Minibinder variants against a tail specific protease domain-containing protein

Target sequence: MTMTTQPSDSADTPAPTPAPVTDVPAVVDETARLLIEHYVFPEIAEQLAALLRRRLAEGAYDVPTAEELGSLVTADLQSLNGDLHLRLAYHPEEVPQGRGEAALAKMRRDFEASLGGVPRVQLLTGGTALLELAPALFPLEWSAEPLTAALTLVARADALILDLRGNRGGDPDTVAFVCSHLLDERTHLNTMYARVGDRYDQSWTQPHVPGARFGGTKPLHVLTGPDTFSAAEELAYDLQQLGRATVVGEPTRGGAHPREGWTVHPNLEATIPIGRAINPVSGTNWEGTGVLPDVPCAIADALDRSLALIHG

Starting binder sequence: MRRFRRFLRIRRFFRRLLRRFPSYGDEVRRFRFKLNYFFDPDDEDDFEYMIAFLELFSRRLERLDR

Structure prediction before any mutation:
Amino acid sequence: MTMTTQPSDSADTPAPTPAPVTDVPAVVDETARLLIEHYVFPEIAEQLAALLRRRLAEGAYDVPTAEELGSLVTADLQSLNGDLHLRLAYHPEEVPQGRGEAALAKMRRDFEASLGGVPRVQLLTGGTALLELAPALFPLEWSAEPLTAALTLVARADALILDLRGNRGGDPDTVAFVCSHLLDERTHLNTMYARVGDRYDQSWTQPHVPGARFGGTKPLHVLTGPDTFSAAEELAYDLQQLGRATVVGEPTRGGAHPREGWTVHPNLEATIPIGRAINPVSGTNWEGTGVLPDVPCAIADALDRSLALIHG
Amino acid sequence: MRRFRRFLRIRRFFRRLLRRFPSYGDEVRRFRFKLNYFFDPDDEDDFEYMIAFLELFSRRLERLDR
Repeated sequence: MTMTTQPSDSADTPAPTPAPVTDVPAVVDETARLLIEHYVFPEIAEQLAALLRRRLAEGAYDVPTAEELGSLVTADLQSLNGDLHLRLAYHPEEVPQGRGEAALAKMRRDFEASLGGVPRVQLLTGGTALLELAPALFPLEWSAEPLTAALTLVARADALILDLRGNRGGDPDTVAFVCSHLLDERTHLNTMYARVGDRYDQSWTQPHVPGARFGGTKPLHVLTGPDTFSAAEELAYDLQQLGRATVVGEPTRGGAHPREGWTVHPNLEATIPIGRAINPVSGTNWEGTGVLPDVPCAIADALDRSLALIHG
Repeated sequence: MRRFRRFLRIRRFFRRLLRRFPSYGDEVRRFRFKLNYFFDPDDEDDFEYMIAFLELFSRRLERLDR
């Protein structure tokens, strides 16, 4: 049984040959085309495409390897508006990926291990309830039942602390479901804009929920941290911008612009933000900055700080 | 390194769904857009959940198509 320090090809394998790039104009032109077609900000896409083509014509991309080309083009892609998610990313080799059945089984185990994404429901001091949602916002077809049970239990509390510090996001339909328990009226939560097709998809609460509802008037705090991401950021942001919740903790990760990727060379992938959340109250979203807390504090202190504020 | 081909794998999956379930083209396209919103494909754990959501969605289409 060999547990060598080196897997099969790392100890005895020659250093990999740098991946060459033989048709730089084709790679750059395809990247520019994808920008114009897909980038969420079309005016910036036109400017970036023109920049890439000018830099190509100037000989700025006369390099022999894909890694060098990817680095140079990425720097130019990020030069106008600083979009760190807009990249021509270098990948030296392809790694096999697991099957969908294994991934689904793992997500199901995580769902069960977390009591359906609701690992903690607790009555705290002074009639305040804590509801933790973690590690994710699981598919609504799975999560509706445990969420209904949890939200019904806390519906009678005098105040609610919704803990998203450990939540990396997931299903936006679960966001809408949770928010339907926390607002009294059918409410526009978010619009997802997609550049291709110029589509706007709105998310709204439902006016009726199964079980008792905590409602839209009793104090609500949301705890956030740097691991709070994507749909969990939307959950915090929607409630904050509506004035429904006080956000306590640290800024969230800042992912509101979904990305897509295209292979433009065997070792290069253009990754491009293709859409964005548009909050109906703020007119914007939480990309890059994250959801900024109303009450900033260390994530370890956020629960106690929230309780003090509710009771003070 | 492990990020390479993650978007390609997702795109190939959706291409297969569109071929296998042609009467559900709009549902597949709407789900594809939402999936890009769900998680960060650059994070390995998040990408695994994206694949899990894809598998779950595929099974839903199989039930509906019957």

All structures and binding outcomes described here were computed, and none was measured.

1. Predicted affinity for the target after F4->R + D40->E: about unchanged. In the binder's N-terminal loop, F4 had rested against target H91, E94 and P266, whereas arginine lay against V95. Binder E40, like the shorter aspartate, touched target F229 and formed a salt bridge with R259. The starting design remained the parent sequence, the best so far and the basis for further swaps.

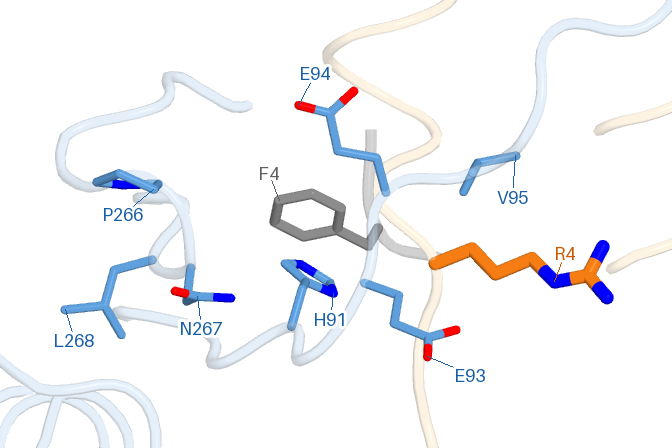
F4->R near target H91, E94, V95 and P266, with the old side chain gray, the new one orange and target residues blue. Throughout, dashed lines are the polar contacts of just the one model drawn; the description keeps to bonds found in a majority of the models.

2. Binding-wise, the L8->F + E55->K + R60->K variant was predicted to be essentially unchanged, and it was not kept. Binder position 8, in helix 1, only grazed the target with either residue. In helix 3, K55 gained a salt bridge to target E101, while K60 lost the one arginine had made to E141. These effects may have cancelled.

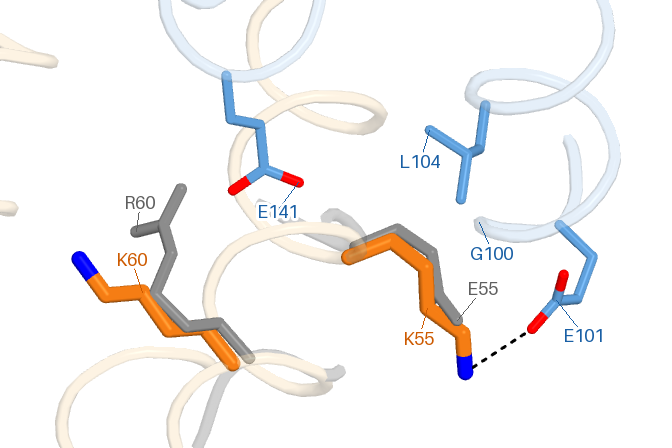
E55->K + R60->K with target G100, E101, L104 and E141.

3. The R9->K + R32->N variant, set against the parent sequence, was modelled as a roughly equivalent binder. Binder K9 still leaned on target Q97 but gave up a hydrogen bond to the G98 backbone. In helix 2, N32 replaced a salt bridge to target E260 with a hydrogen bond, suggesting that a charge was not essential there. The parent sequence stood.

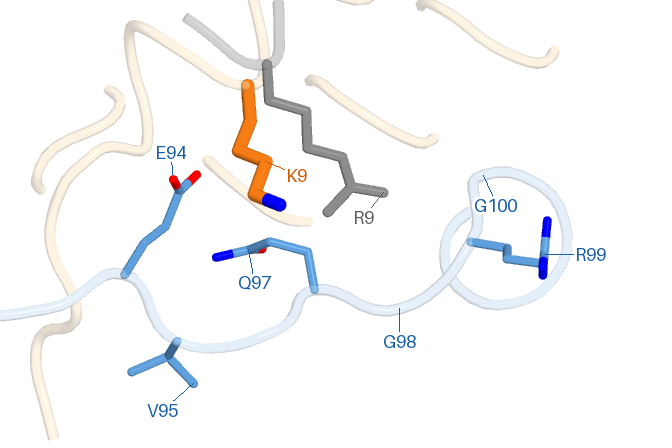
R9->K beside target Q97 and G98.

4. Expected affinity after R32->K + F38->R + E55->A: reduced, so the variant was dropped. Binder K32 kept the salt bridge to target E260, and A55 still touched G100 and L104. At the end of helix 2, R38 lost phenylalanine's contact with target D171 but reached A231 and paired with E234. The contacts do not readily explain the decline.

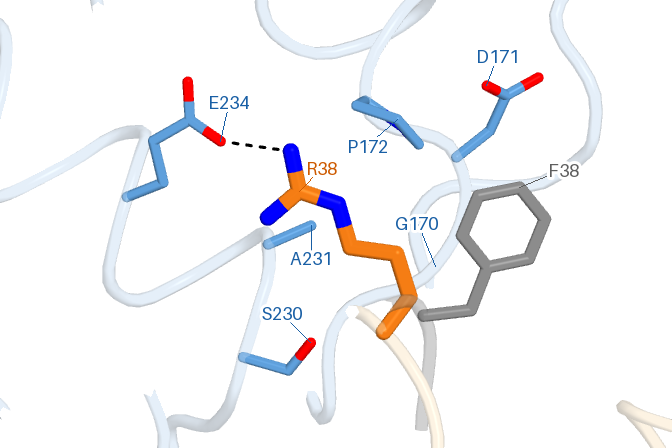
F38->R among target G170, D171, P172, A231 and E234.

5. In predicted binding, the F7->M + R30->Y variant was severely impaired and was discarded. The binder's F7 ring had covered target R259, E260, G261, E269 and T271, a strand surface that methionine hardly reached. Binder Y30 added contacts with target R199 and D201. Losing a flat ring against the strands was the likelier cause, though it was not tested alone.

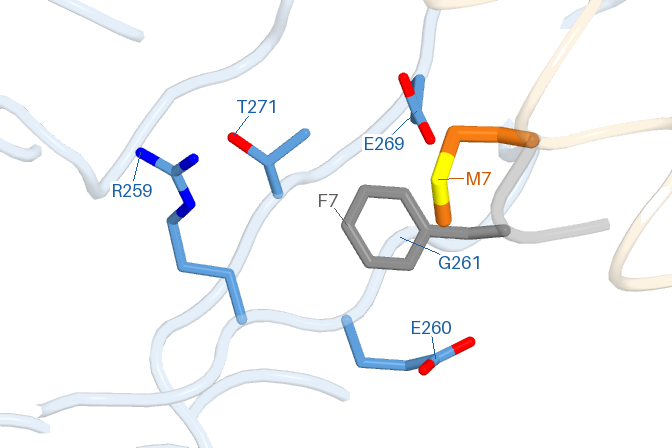
F7->M over target R259, E260, G261, E269 and T271.

6. The F38->S + L56->Y variant was predicted to bind more strongly than the parent sequence, and replaced it. Binder S38 shed phenylalanine's packing with target D171 and P172, hydrogen-bonded to the G170 backbone and preserved its own backbone bond to S230. In helix 3, Y56 retained leucine's contacts with target P139, E141 and W142 and added a hydrogen bond to E141. Either new polar contact could have helped.

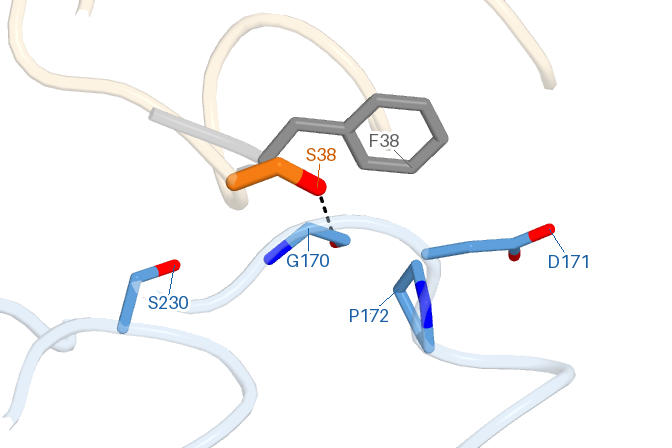
F38->S next to target G170, D171, P172 and S230.

7. Computed affinity after I51->F + A52->L + E55->M: greatly reduced. All lay in binder helix 3. F51 still met target A103, but L52 left A103 for F138 and W142, and M55 held L104 while losing G100 and E101. The added bulk may have disturbed how this helix sat against the target's helix. None of the swaps was kept.

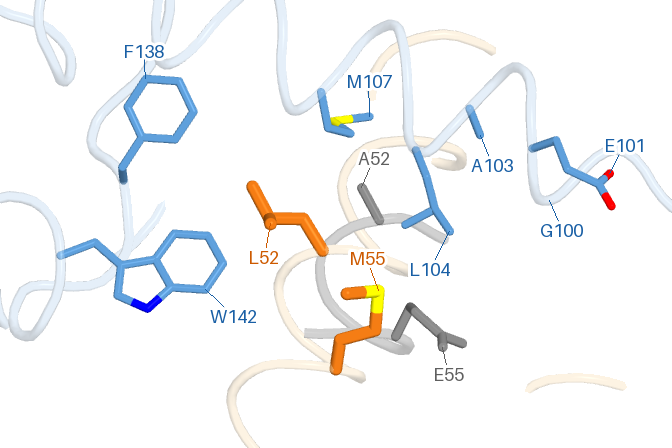
A52->L + E55->M facing target G100, E101, A103, L104, M107, F138 and W142.

8. Binding-wise, the R2->W + F4->K + P41->W variant was about unchanged in the model and was set aside. In the binder's loops, W2 found target P92, K4 moved from E93, E94 and V95 to Q97, and W41 lay against R259. Binder D40 and D43 meanwhile lost salt bridges to target R259 and R253, perhaps offsetting the extra packing.

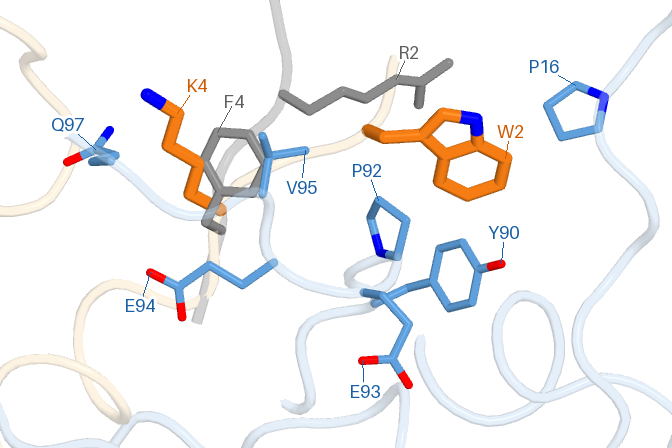
F4->K + R2->W near target P92, E93, E94, V95 and Q97.

9. The F7->Y + F33->L + K34->N variant, set against the parent sequence, was a stronger predicted binder and became the new parent. Binder Y7 covered the same strand surface as phenylalanine. In helix 2, the smaller L33 kept target M192, A194 and P258, and N34 stayed on P172 without lysine's salt bridge to D173. Binder Y37 gained contact with target A256. With more contacts lost than gained, the source of the improvement was unclear.

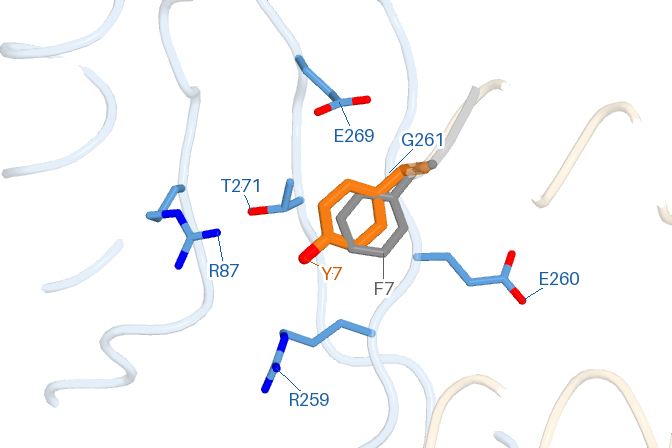
F7->Y against target R259, E260, G261, E269 and T271.

10. Predicted affinity after S38->Q + R59->F: reduced, leaving the parent sequence in place. Binder Q38 kept serine's hydrogen bonds and also touched target P172, while F59 lay on L104 as arginine had. The contacts offer no clear cause, although the phenylalanine, arginine and glutamine results together were consistent with position 38 suiting a small residue.

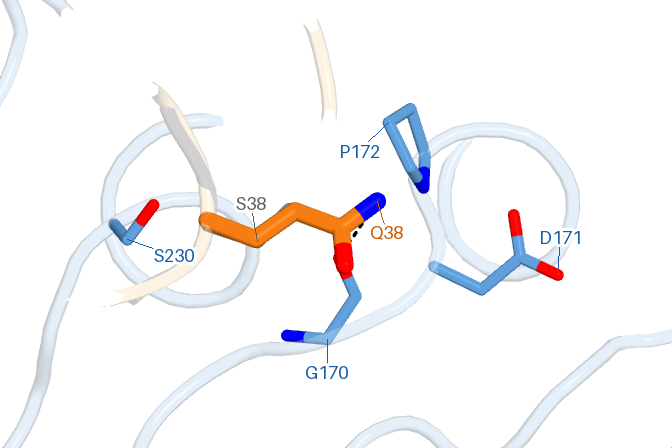
S38->Q beside target G170, P172 and S230.

11. For binding, the F4->R + N36->L + Y37->F variant was computed to be about unchanged, and it was not adopted. Binder R4 formed a salt bridge with target E94. L36 and F37 lost hydrogen bonds to target E260 and E234, respectively, but the ring stayed in the pocket lined by P172, M192, A231, A256, P258 and W286. Filling that largely nonpolar pocket seemed more important than the hydroxyl.

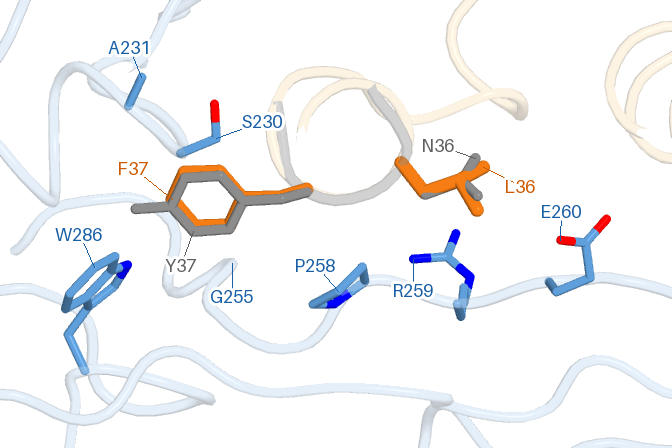
Y37->F + N36->L with target S230, A231, P258, E260 and W286.

12. The F4->Y + R11->W + R29->L variant was modelled as a weaker binder than the parent sequence and was dropped. Binder Y4 stayed near target H91 and E94. W11 lost arginine's hydrogen bond to the target G261 backbone and its packing on W262, and L29 could not form the salt bridge to D201. Removing either arginine could account for the decline.

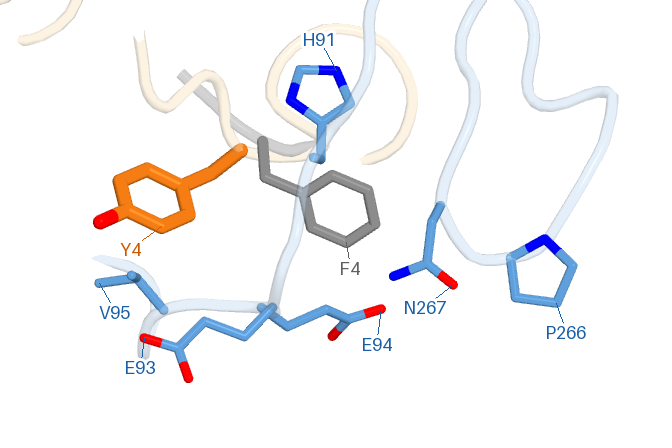
F4->Y near target H91, E93, E94 and N267.

13. Expected affinity after Y37->H + R63->Q: reduced, and the parent sequence was retained. Binder H37, smaller and more polar than tyrosine, kept target M192, P258 and W286 but lost P172, A231, A256 and the hydrogen bond to E234. In helix 3, Q63 lost the salt bridge to target E141. An underfilled pocket and the missing charge pair were both plausible causes.

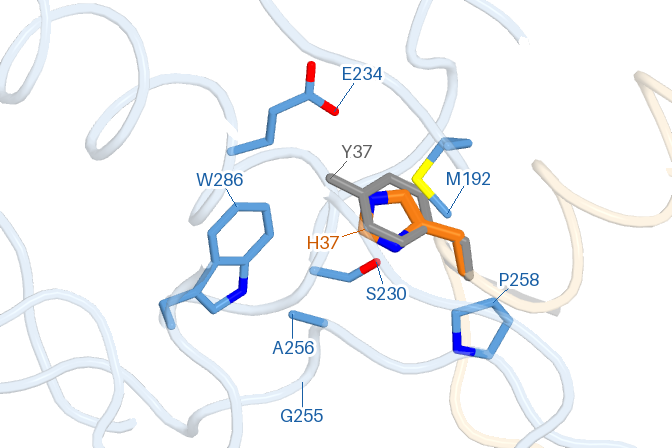
Y37->H among target M192, E234, A256, P258 and W286.

14. Binding-wise, the R11->A + Y37->W + E55->T variant was predicted to be heavily impaired and was discarded. Binder A11 no longer reached target G261 or W262. W37 still occupied the pocket, hydrogen-bonding to the target G255 backbone instead of E234, and T55 bonded to the G100 backbone but lost E101. Losing R11 had now accompanied a decline twice, although the bulky tryptophan or the threonine could also have contributed.

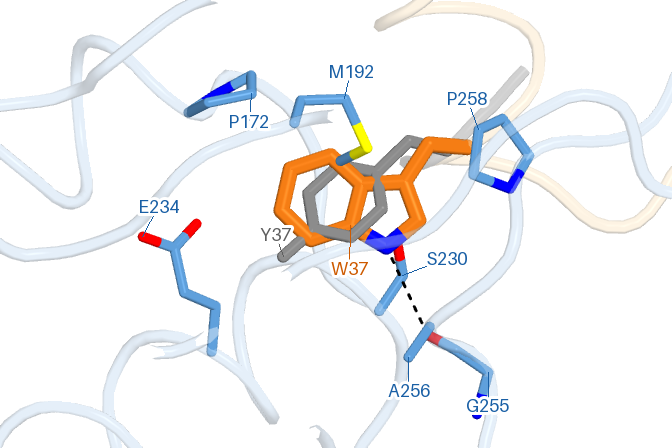
Y37->W among target P172, M192, E234, G255, A256 and P258.

15. The F4->R + R5->T + Y37->F variant, set against the parent sequence, was a roughly equivalent binder by prediction and was not kept. Binder R4 paired with target E94, and T5 traded arginine's hydrogen bond to the P266 backbone for one to E269. F37 again preserved the pocket packing without bonding to target E234.

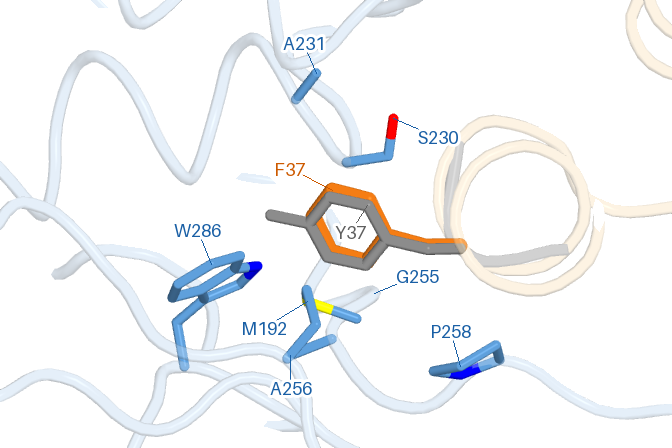
Y37->F with target M192, A231, A256, P258 and W286.

16. Computed affinity after F4->R + R5->T: about unchanged, so the parent sequence stood. Binder R4 lay against target E94 and Q97, and T5 again hydrogen-bonded to E269. This variant differed from the previous one only in retaining Y37, so their similar outcomes suggested that the hydroxyl contributed little.

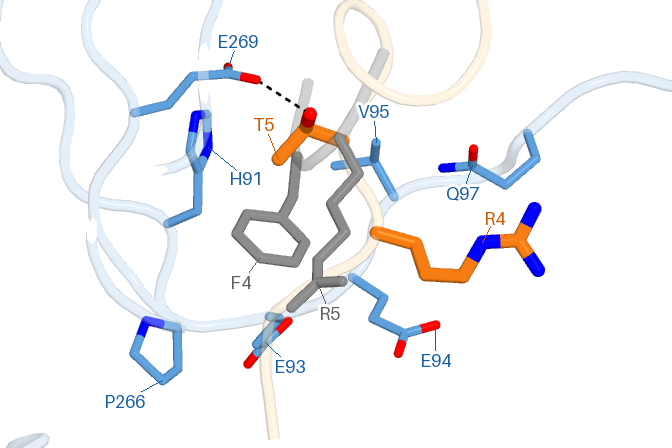
R5->T + F4->R near target H91, E94, Q97, P266 and E269.

The best design overall was variant 9, carrying F7->Y + F33->L + K34->N + F38->S + L56->Y. It had a confidently modelled interface and was predicted to bind better than the starting design.

Final binder sequence: MRRFRRYLRIRRFFRRLLRRFPSYGDEVRRFRLNLNYSFDPDDEDDFEYMIAFLEYFSRRLERLDR

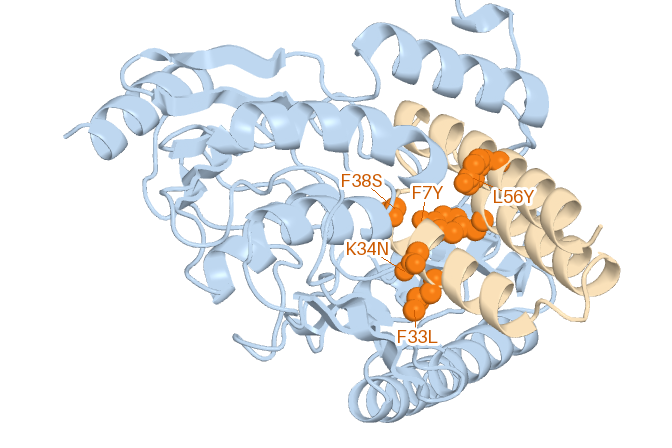
The whole final complex, with the target pale blue, the binder pale orange and side chains that differ from the start as orange spheres.

Most swaps were tested in groups, so the preferences of single positions are inferences. The predictions favored phenylalanine or tyrosine at binder position 7, lying over the target strands around G261, and at 37, filling the pocket by M192, P258 and W286. They also favored arginine at 11 to reach the target G261 backbone, a small serine at 38 beside G170, and tyrosine at 56 against E141 and W142. Leucine at 33 and asparagine at 34 suited helix 2.

The best design also kept binder Y49 and F53 against target M107, and a cluster of aspartates (D40, D42, D43, D45 and D46) facing target R87, R168, R253 and R259, though these were scarcely varied. Binder positions 4 and 5 tolerated quite different side chains. The predictions weighed against variants that removed the ring at 7 or the arginine at 11, put histidine or tryptophan at 37, enlarged S38, or made 51, 52 and 55 bulkier or more hydrophobic together.